We start with an 87-residue helical minibinder and its target, a DUF2513 domain-containing protein from Limosilactobacillus reuteri.

Target sequence: MNNEDYTKLYNTLLNGINKYDCSDNGQLITQMSKAGAFEYFFSNLSLGEVRLSKEINRALLNLKEDGMIRATVTPIKLGQYIFTFDGLTTKGHNYLAVANTPKAWRNLKKALDEAGVPLTPSSAGKFIGKLFS

Starting design: DELDDWEEAPSPHGRALALQFLAGRLELIVEQGGDLDSPEVRRAIRVIERAFRLYEELPEEDRDRYREALEILREYVRALGLEIARR

In silico complex, binder last:
Amino acid sequence: MNNEDYTKLYNTLLNGINKYDCSDNGQLITQMSKAGAFEYFFSNLSLGEVRLSKEINRALLNLKEDGMIRATVTPIKLGQYIFTFDGLTTKGHNYLAVANTPKAWRNLKKALDEAGVPLTPSSAGKFIGKLFS
Amino acid sequence: DELDDWEEAPSPHGRALALQFLAGRLELIVEQGGDLDSPEVRRAIRVIERAFRLYEELPEEDRDRYREALEILREYVRALGLEIARR
Repeated sequence: MNNEDYTKLYNTLLNGINKYDCSDNGQLITQMSKAGAFEYFFSNLSLGEVRLSKEINRALLNLKEDGMIRATVTPIKLGQYIFTFDGLTTKGHNYLAVANTPKAWRNLKKALDEAGVPLTPSSAGKFIGKLFS
Repeated sequence: DELDDWEEAPSPHGRALALQFLAGRLELIVEQGGDLDSPEVRRAIRVIERAFRLYEELPEEDRDRYREALEILREYVRALGLEIARR
């Protein structure tokens, strides 16, 4: 998955965590799947659900590690994880405020491109962090 | 009772994704020593068994798309069934 598509998945998951107020990733992914949130990845990127689930788990781990969400992680059988969510941090809310504003997000992407910096959740998060500091 | 909402996903891939994560939630309930005879666990087993029947009824070309998710679900159903039989 290239950087831009991974960033799309990351932002989509963060939006889902904020919107649905689910207690765990099982309920979260169910509500997001019901809403069609993952259809882009199935149809446009031709990902299978097993491969996408691995990317989702990686993105959820990174959301926690990046300080965007409060969550606990419990490993379970078959190489899977349970995430128990306790909402977004201030950093997560600030990230979403930019990511969900089309003009602001376009300006962020343009600034990164002019600086020769690839768009990733990390580069976007650093840029956004400076805006709120 | 969000356990049944997986059927509302607009694509077979989206439904399989949701089932894969719901199966993990059921494993957590079992690992934490929950009541295996509870209405919640029995309903969850019925949801998984219904998902098996839906996948088995799909045309063969669609079934290949779900095969890994179906294998994961079979393992969870087998494990739950064995645990219930031990009681």

Every structure and effect here comes from computation, and none has been confirmed by experiment.

The binder's second helix lies across the target's helices, with L17 and F21 both resting against target I29, S53 and I56. From the first helix, binder D5 and E8 form salt bridges with target K34, while the fourth helix reaches target V50 and L78. Each round alters the best design so far, which we call the template.

## Round 1: positions 9 and 20

Replacing A with I at position 9 and Q with I at position 20 is likely an improvement. In the binder's first loop, I9 keeps alanine's contact with target S33 and adds K34. On the second helix, position 20 trades a hydrogen bond to target S53 for packing against E49, V50 and S53. Both plausibly bury more nonpolar surface, though we cannot divide the credit. The pair enters the template.

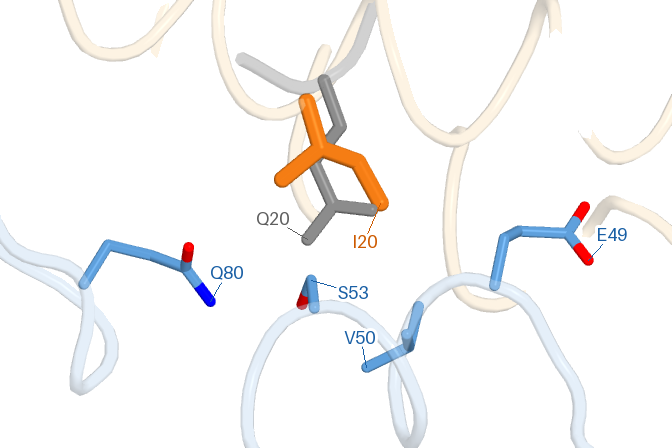
Q to I at position 20 beside target E49, V50, S53 and Q80, with the old side chain gray, the new one orange and target residues blue. The close-ups each come from a single predicted structure, whose polar contacts are dashed; a bond that most other predictions lack is treated as absent in the text.

## Round 2: positions 68 and 69

We annotate E to D at position 68, with A to P at position 69, as affinity-neutral in prediction. On the fourth helix, the shorter D68 loses target V50, while P69 meets target E49 as alanine did. The V50 contact from this position seems dispensable. The template stands.

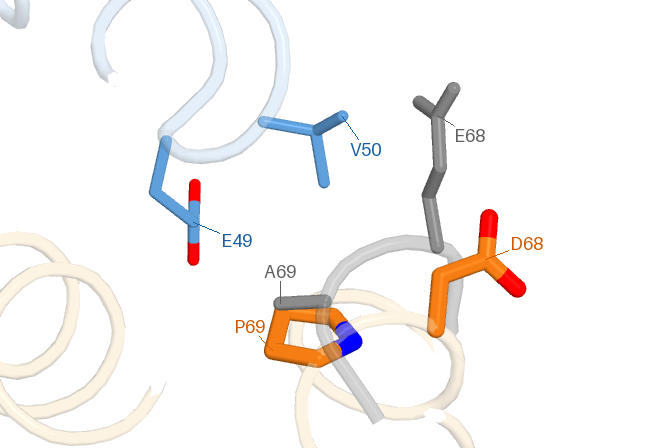
E to D at position 68 and A to P at position 69, with target E49 and V50.

## Round 3: positions 68 and 75

What E to L at position 68 and E to I at position 75 do to predicted binding is leave it about as is. L68 only grazes target V50, and I75, also on the fourth helix, gives up glutamate's contact with target L78. Neither greasy side chain finds a firm seat, so we keep both glutamates.

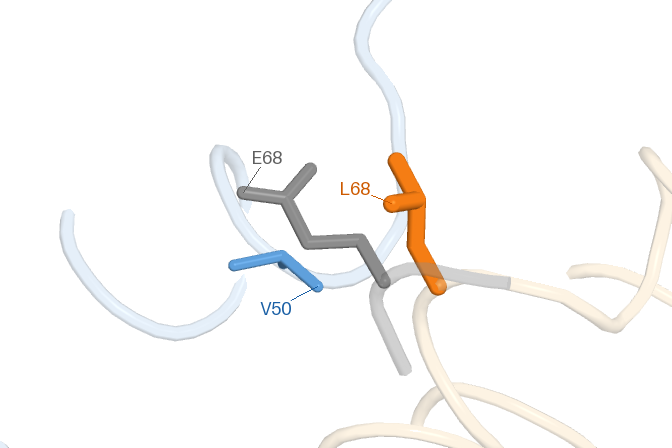
E to L at position 68, with target V50.

## Round 4: positions 24 and 27

Modeling suggests that, with G to L at position 24 and E to D at position 27, the binder roughly retains its affinity. On the second helix, L24 settles against target I76 and Q80, where glycine only brushed I76 and I82. D27 stays against target K77 and adds a salt bridge. These contacts look attractive but bring no net gain, and neither replacement is kept.

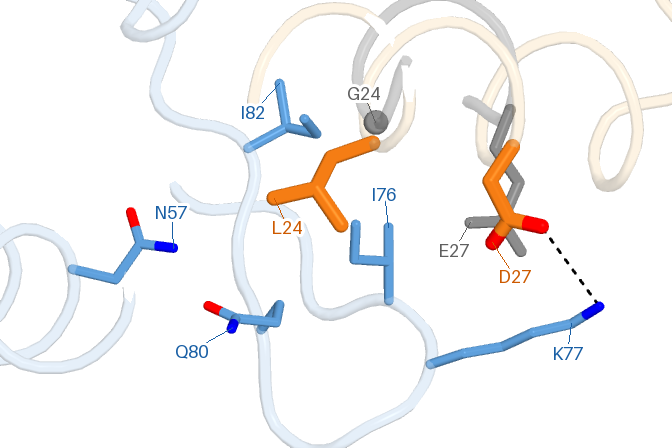
G to L at position 24 and E to D at position 27, near target I76, K77, Q80 and I82.

## Round 5: position 9

Engineered into the template, I to V at position 9 is predicted to loosen binding. Valine still touches target S33 and K34, though binder I20 loses target S53. Being one carbon smaller, valine probably covers this patch less fully. Isoleucine stays.

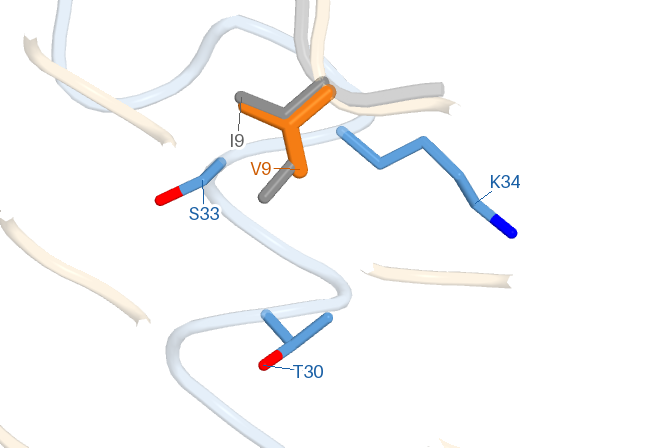
I to V at position 9, with target T30, S33 and K34.

## Round 6: position 21

F to Q at position 21 is likely a setback. Phenylalanine spans target I29, S53 and I56 from the middle of the second helix. Glutamine keeps I29 and hydrogen-bonds to target N25 and Q80, but lets go of S53 and I56. Polar bonds apparently cannot repay the loss of a broad ring against these residues, and F21 remains.

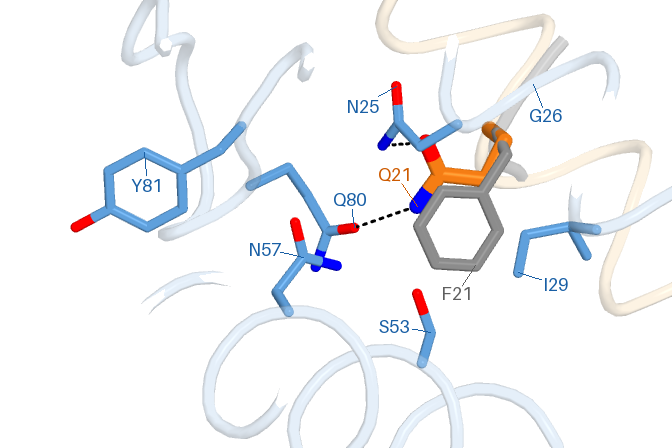
F to Q at position 21, among target N25, I29, S53 and Q80.

## Round 7: positions 5 and 9

The predicted annotation for D to S at position 5, with I to Q at position 9, is strongly affinity-reducing. On the first helix, S5 loses aspartate's salt bridge to target K34 and hydrogen bond to Q31. Q9 still lies against target S33 and K34, adding hydrogen bonds to S33 and the backbone of T30 and K34. The lost charge pair, the more polar loop residue, or both could be responsible. Neither goes forward.

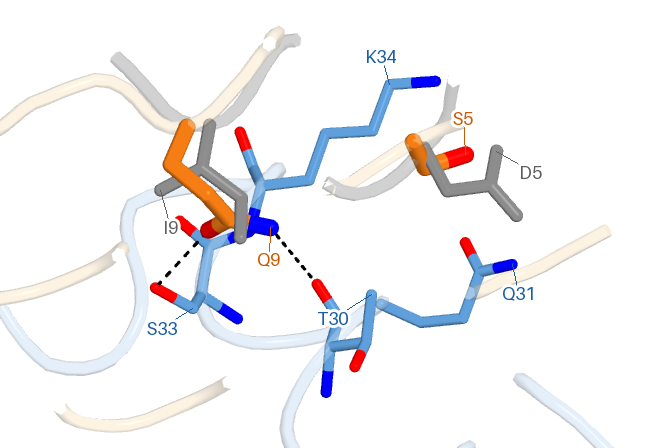
D to S at position 5 and I to Q at position 9, with target T30, Q31, S33 and K34.

## Round 8: position 72

What I to V at position 72 does to modeled binding is leave it much the same. Isoleucine on the fourth helix touches target V50 and L78, and valine keeps only V50. Reaching both seems unnecessary, and the template is unchanged.

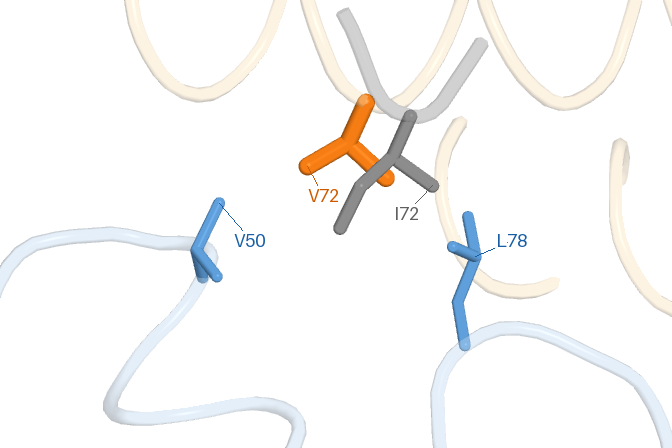
I to V at position 72, with target V50 and L78.

## Round 9: position 28

Modeling suggests that the binder holds its affinity after L to V at position 28. Leucine on the second helix meets T74, I76 and I82 on the target's strands, while valine reaches just I82. This patch appears to tolerate a smaller nonpolar residue, but with no gain we keep leucine.

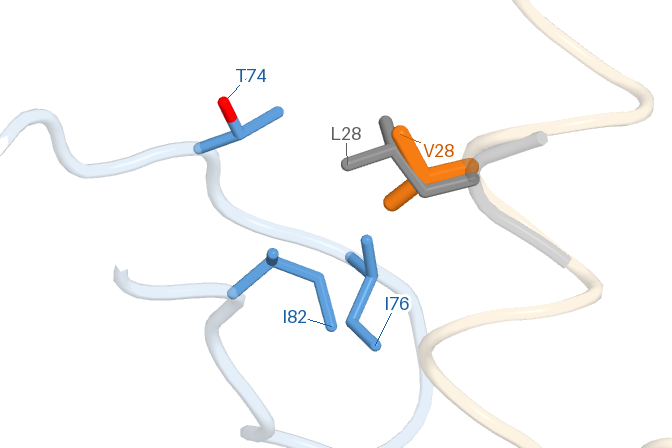
L to V at position 28, with target T74, I76 and I82.

## Round 10: position 13

Built into the template, H to A at position 13 tightens predicted binding. At the start of the second helix, histidine touches target F42 and hydrogen-bonds to E49. Alanine keeps only F42, so the contacts alone do not explain the gain. Perhaps its preference for helices helps, or it avoids the cost of stripping water from histidine. A13 joins the template.

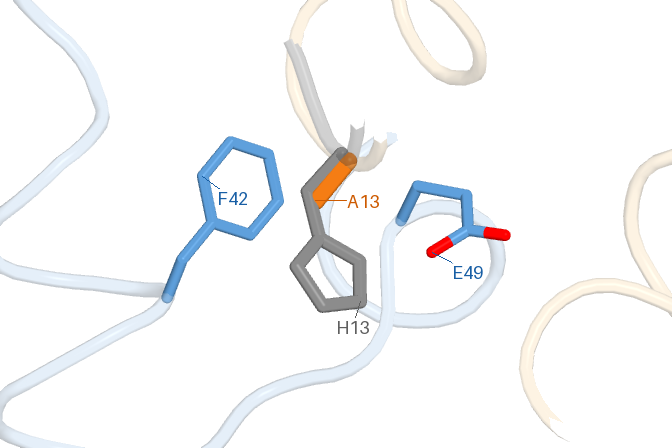
H to A at position 13, with target F42 and E49.

## Round 11: position 9

I to G at position 9 is likely a major setback. Glycine loses target S33 and hardly reaches K34, and it may also make the loop floppier. Alongside the milder loss with valine, this suggests that nonpolar bulk matters here. We keep I9.

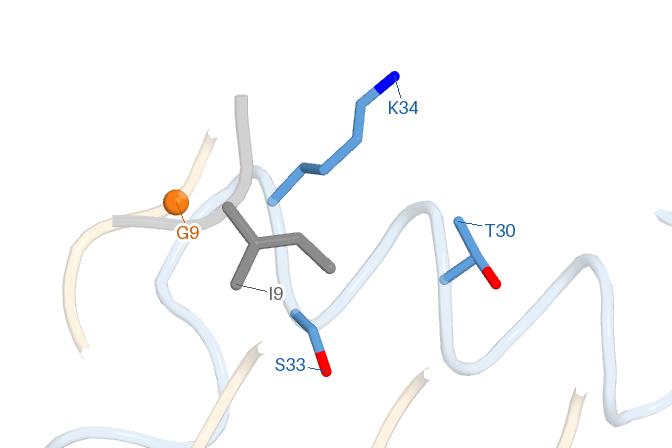
I to G at position 9, with target T30, S33 and K34.

## Round 12: position 21

We annotate F to L at position 21 as sharply affinity-reducing in the model. Leucine touches target G26 and I29 but loses S53 and I56, and binder L17 slips off target E49 and L52. Since glutamine also abandons S53 and I56, the ring's reach probably matters more than greasiness alone. F21 stays.

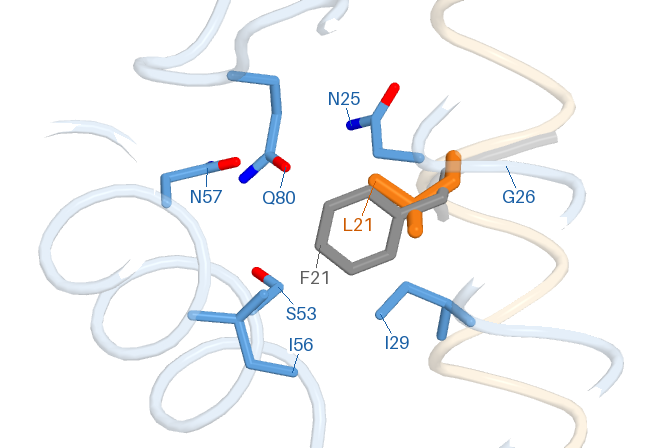
L in place of F at position 21, among target G26, I29, S53 and I56.

## Round 13: position 19

What L to A at position 19 does to predicted binding is strengthen it greatly. Neither side chain at this second-helix position makes lasting contact with the target. Elsewhere, binder F21 gains target N57, binder E27 and E31 gain target I76, and binder I20 loses S53. The effect looks indirect: a smaller residue may let the helix sit differently. A19 is carried forward.

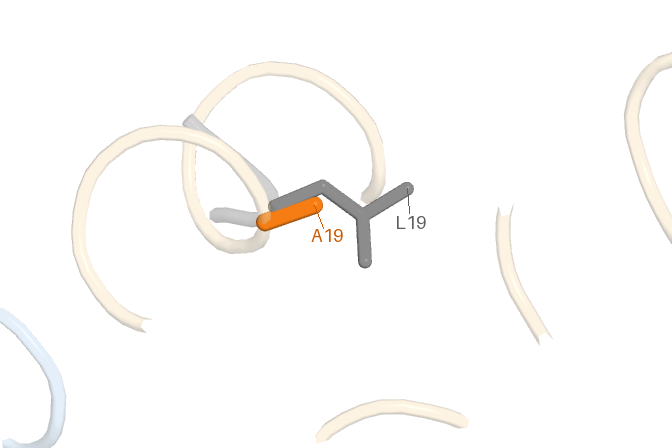
L to A at position 19, with no target residue close enough to be drawn.

## Round 14: position 75

Modeling suggests that, with E to R at position 75, the binder loses much of its affinity. Arginine touches target L78 just as glutamate does. Elsewhere, binder D5, A18 and I20 lose packing against target K34, I29 and E49, respectively, and binder E40 approaches the like-charged target D24. Isoleucine was tolerated here in a paired replacement, so the positive charge may be the trouble, though the local contacts do not show why. E75 remains.

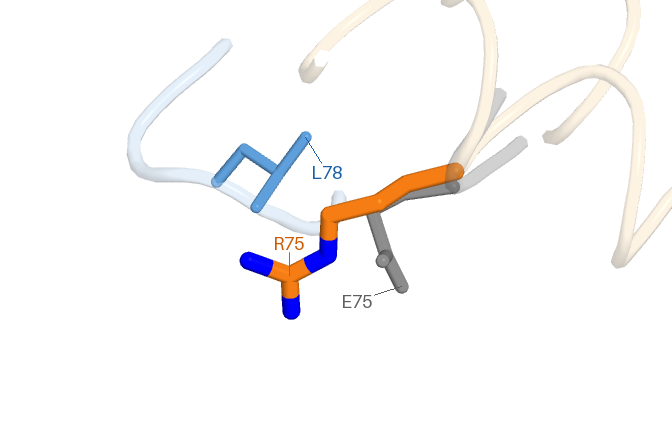
E to R at position 75, with target L78.

## Round 15: position 69

Engineered into the template, A to M at position 69 is expected to preserve binding. Methionine meets target E49 as alanine does. Binder G14 and I20 gain contacts while L28 and E31 lose some, possibly canceling out. Extra bulk brings no evident benefit, so alanine stays.

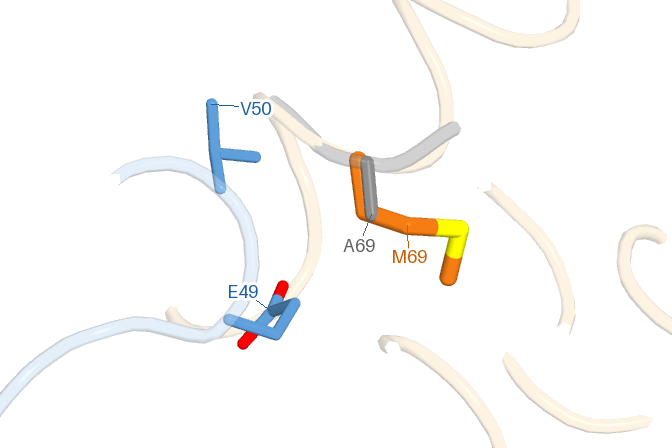
A to M at position 69, with target E49 and V50.

## Round 16: position 72

On the present template, I to V at position 72 is likely a wash. This time valine keeps target L78 and loses V50, the reverse of round 8, suggesting that either contact can be spared. We retain isoleucine.

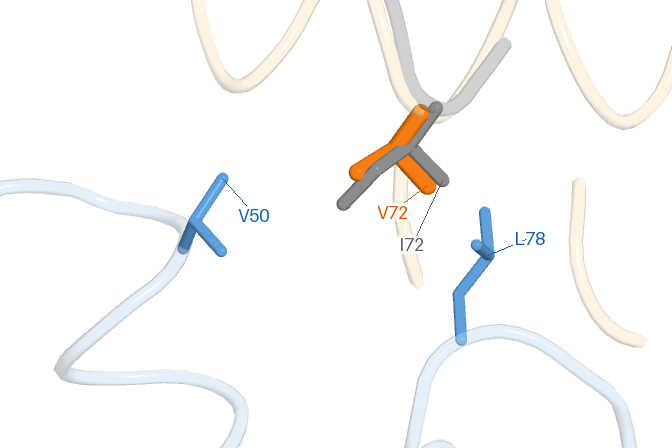
I to V at position 72, between target V50 and L78.

## What the target wants

The best design is the template from round 13, carrying I9, A13, A19 and I20. It is predicted to bind far better than the start, with a confidently modeled interface.

Final design: DELDDWEEIPSPAGRALAAIFLAGRLELIVEQGGDLDSPEVRRAIRVIERAFRLYEELPEEDRDRYREALEILREYVRALGLEIARR

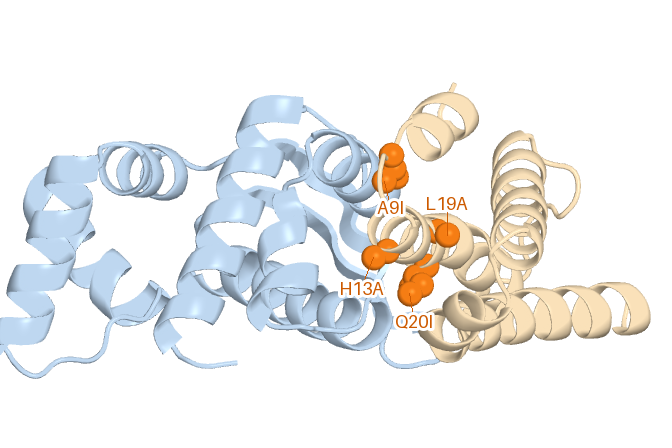
The whole final complex, target pale blue and binder pale orange, with side chains that differ from the start as orange spheres.

The predictions favor a nonpolar center on the binder's second helix, with an aromatic F21 spanning target I29, S53 and I56. Beside it, L17 reaches target I29, F38, F42, L52 and I56, though it was never varied. They also favor a bulky isoleucine at position 9 against target S33 and K34, and small alanines at 13 and 19. I20 near target V50 and the D5 salt bridge to target K34 are worth keeping, although each was tested only in a pair.

Binder positions 24, 27, 28, 68, 69 and 72 appear tolerant of the replacements tried. The predictions argue against shrinking position 9, giving up the ring at 21 or placing arginine at 75, and they give little reason to trade nonpolar packing for extra hydrogen bonds.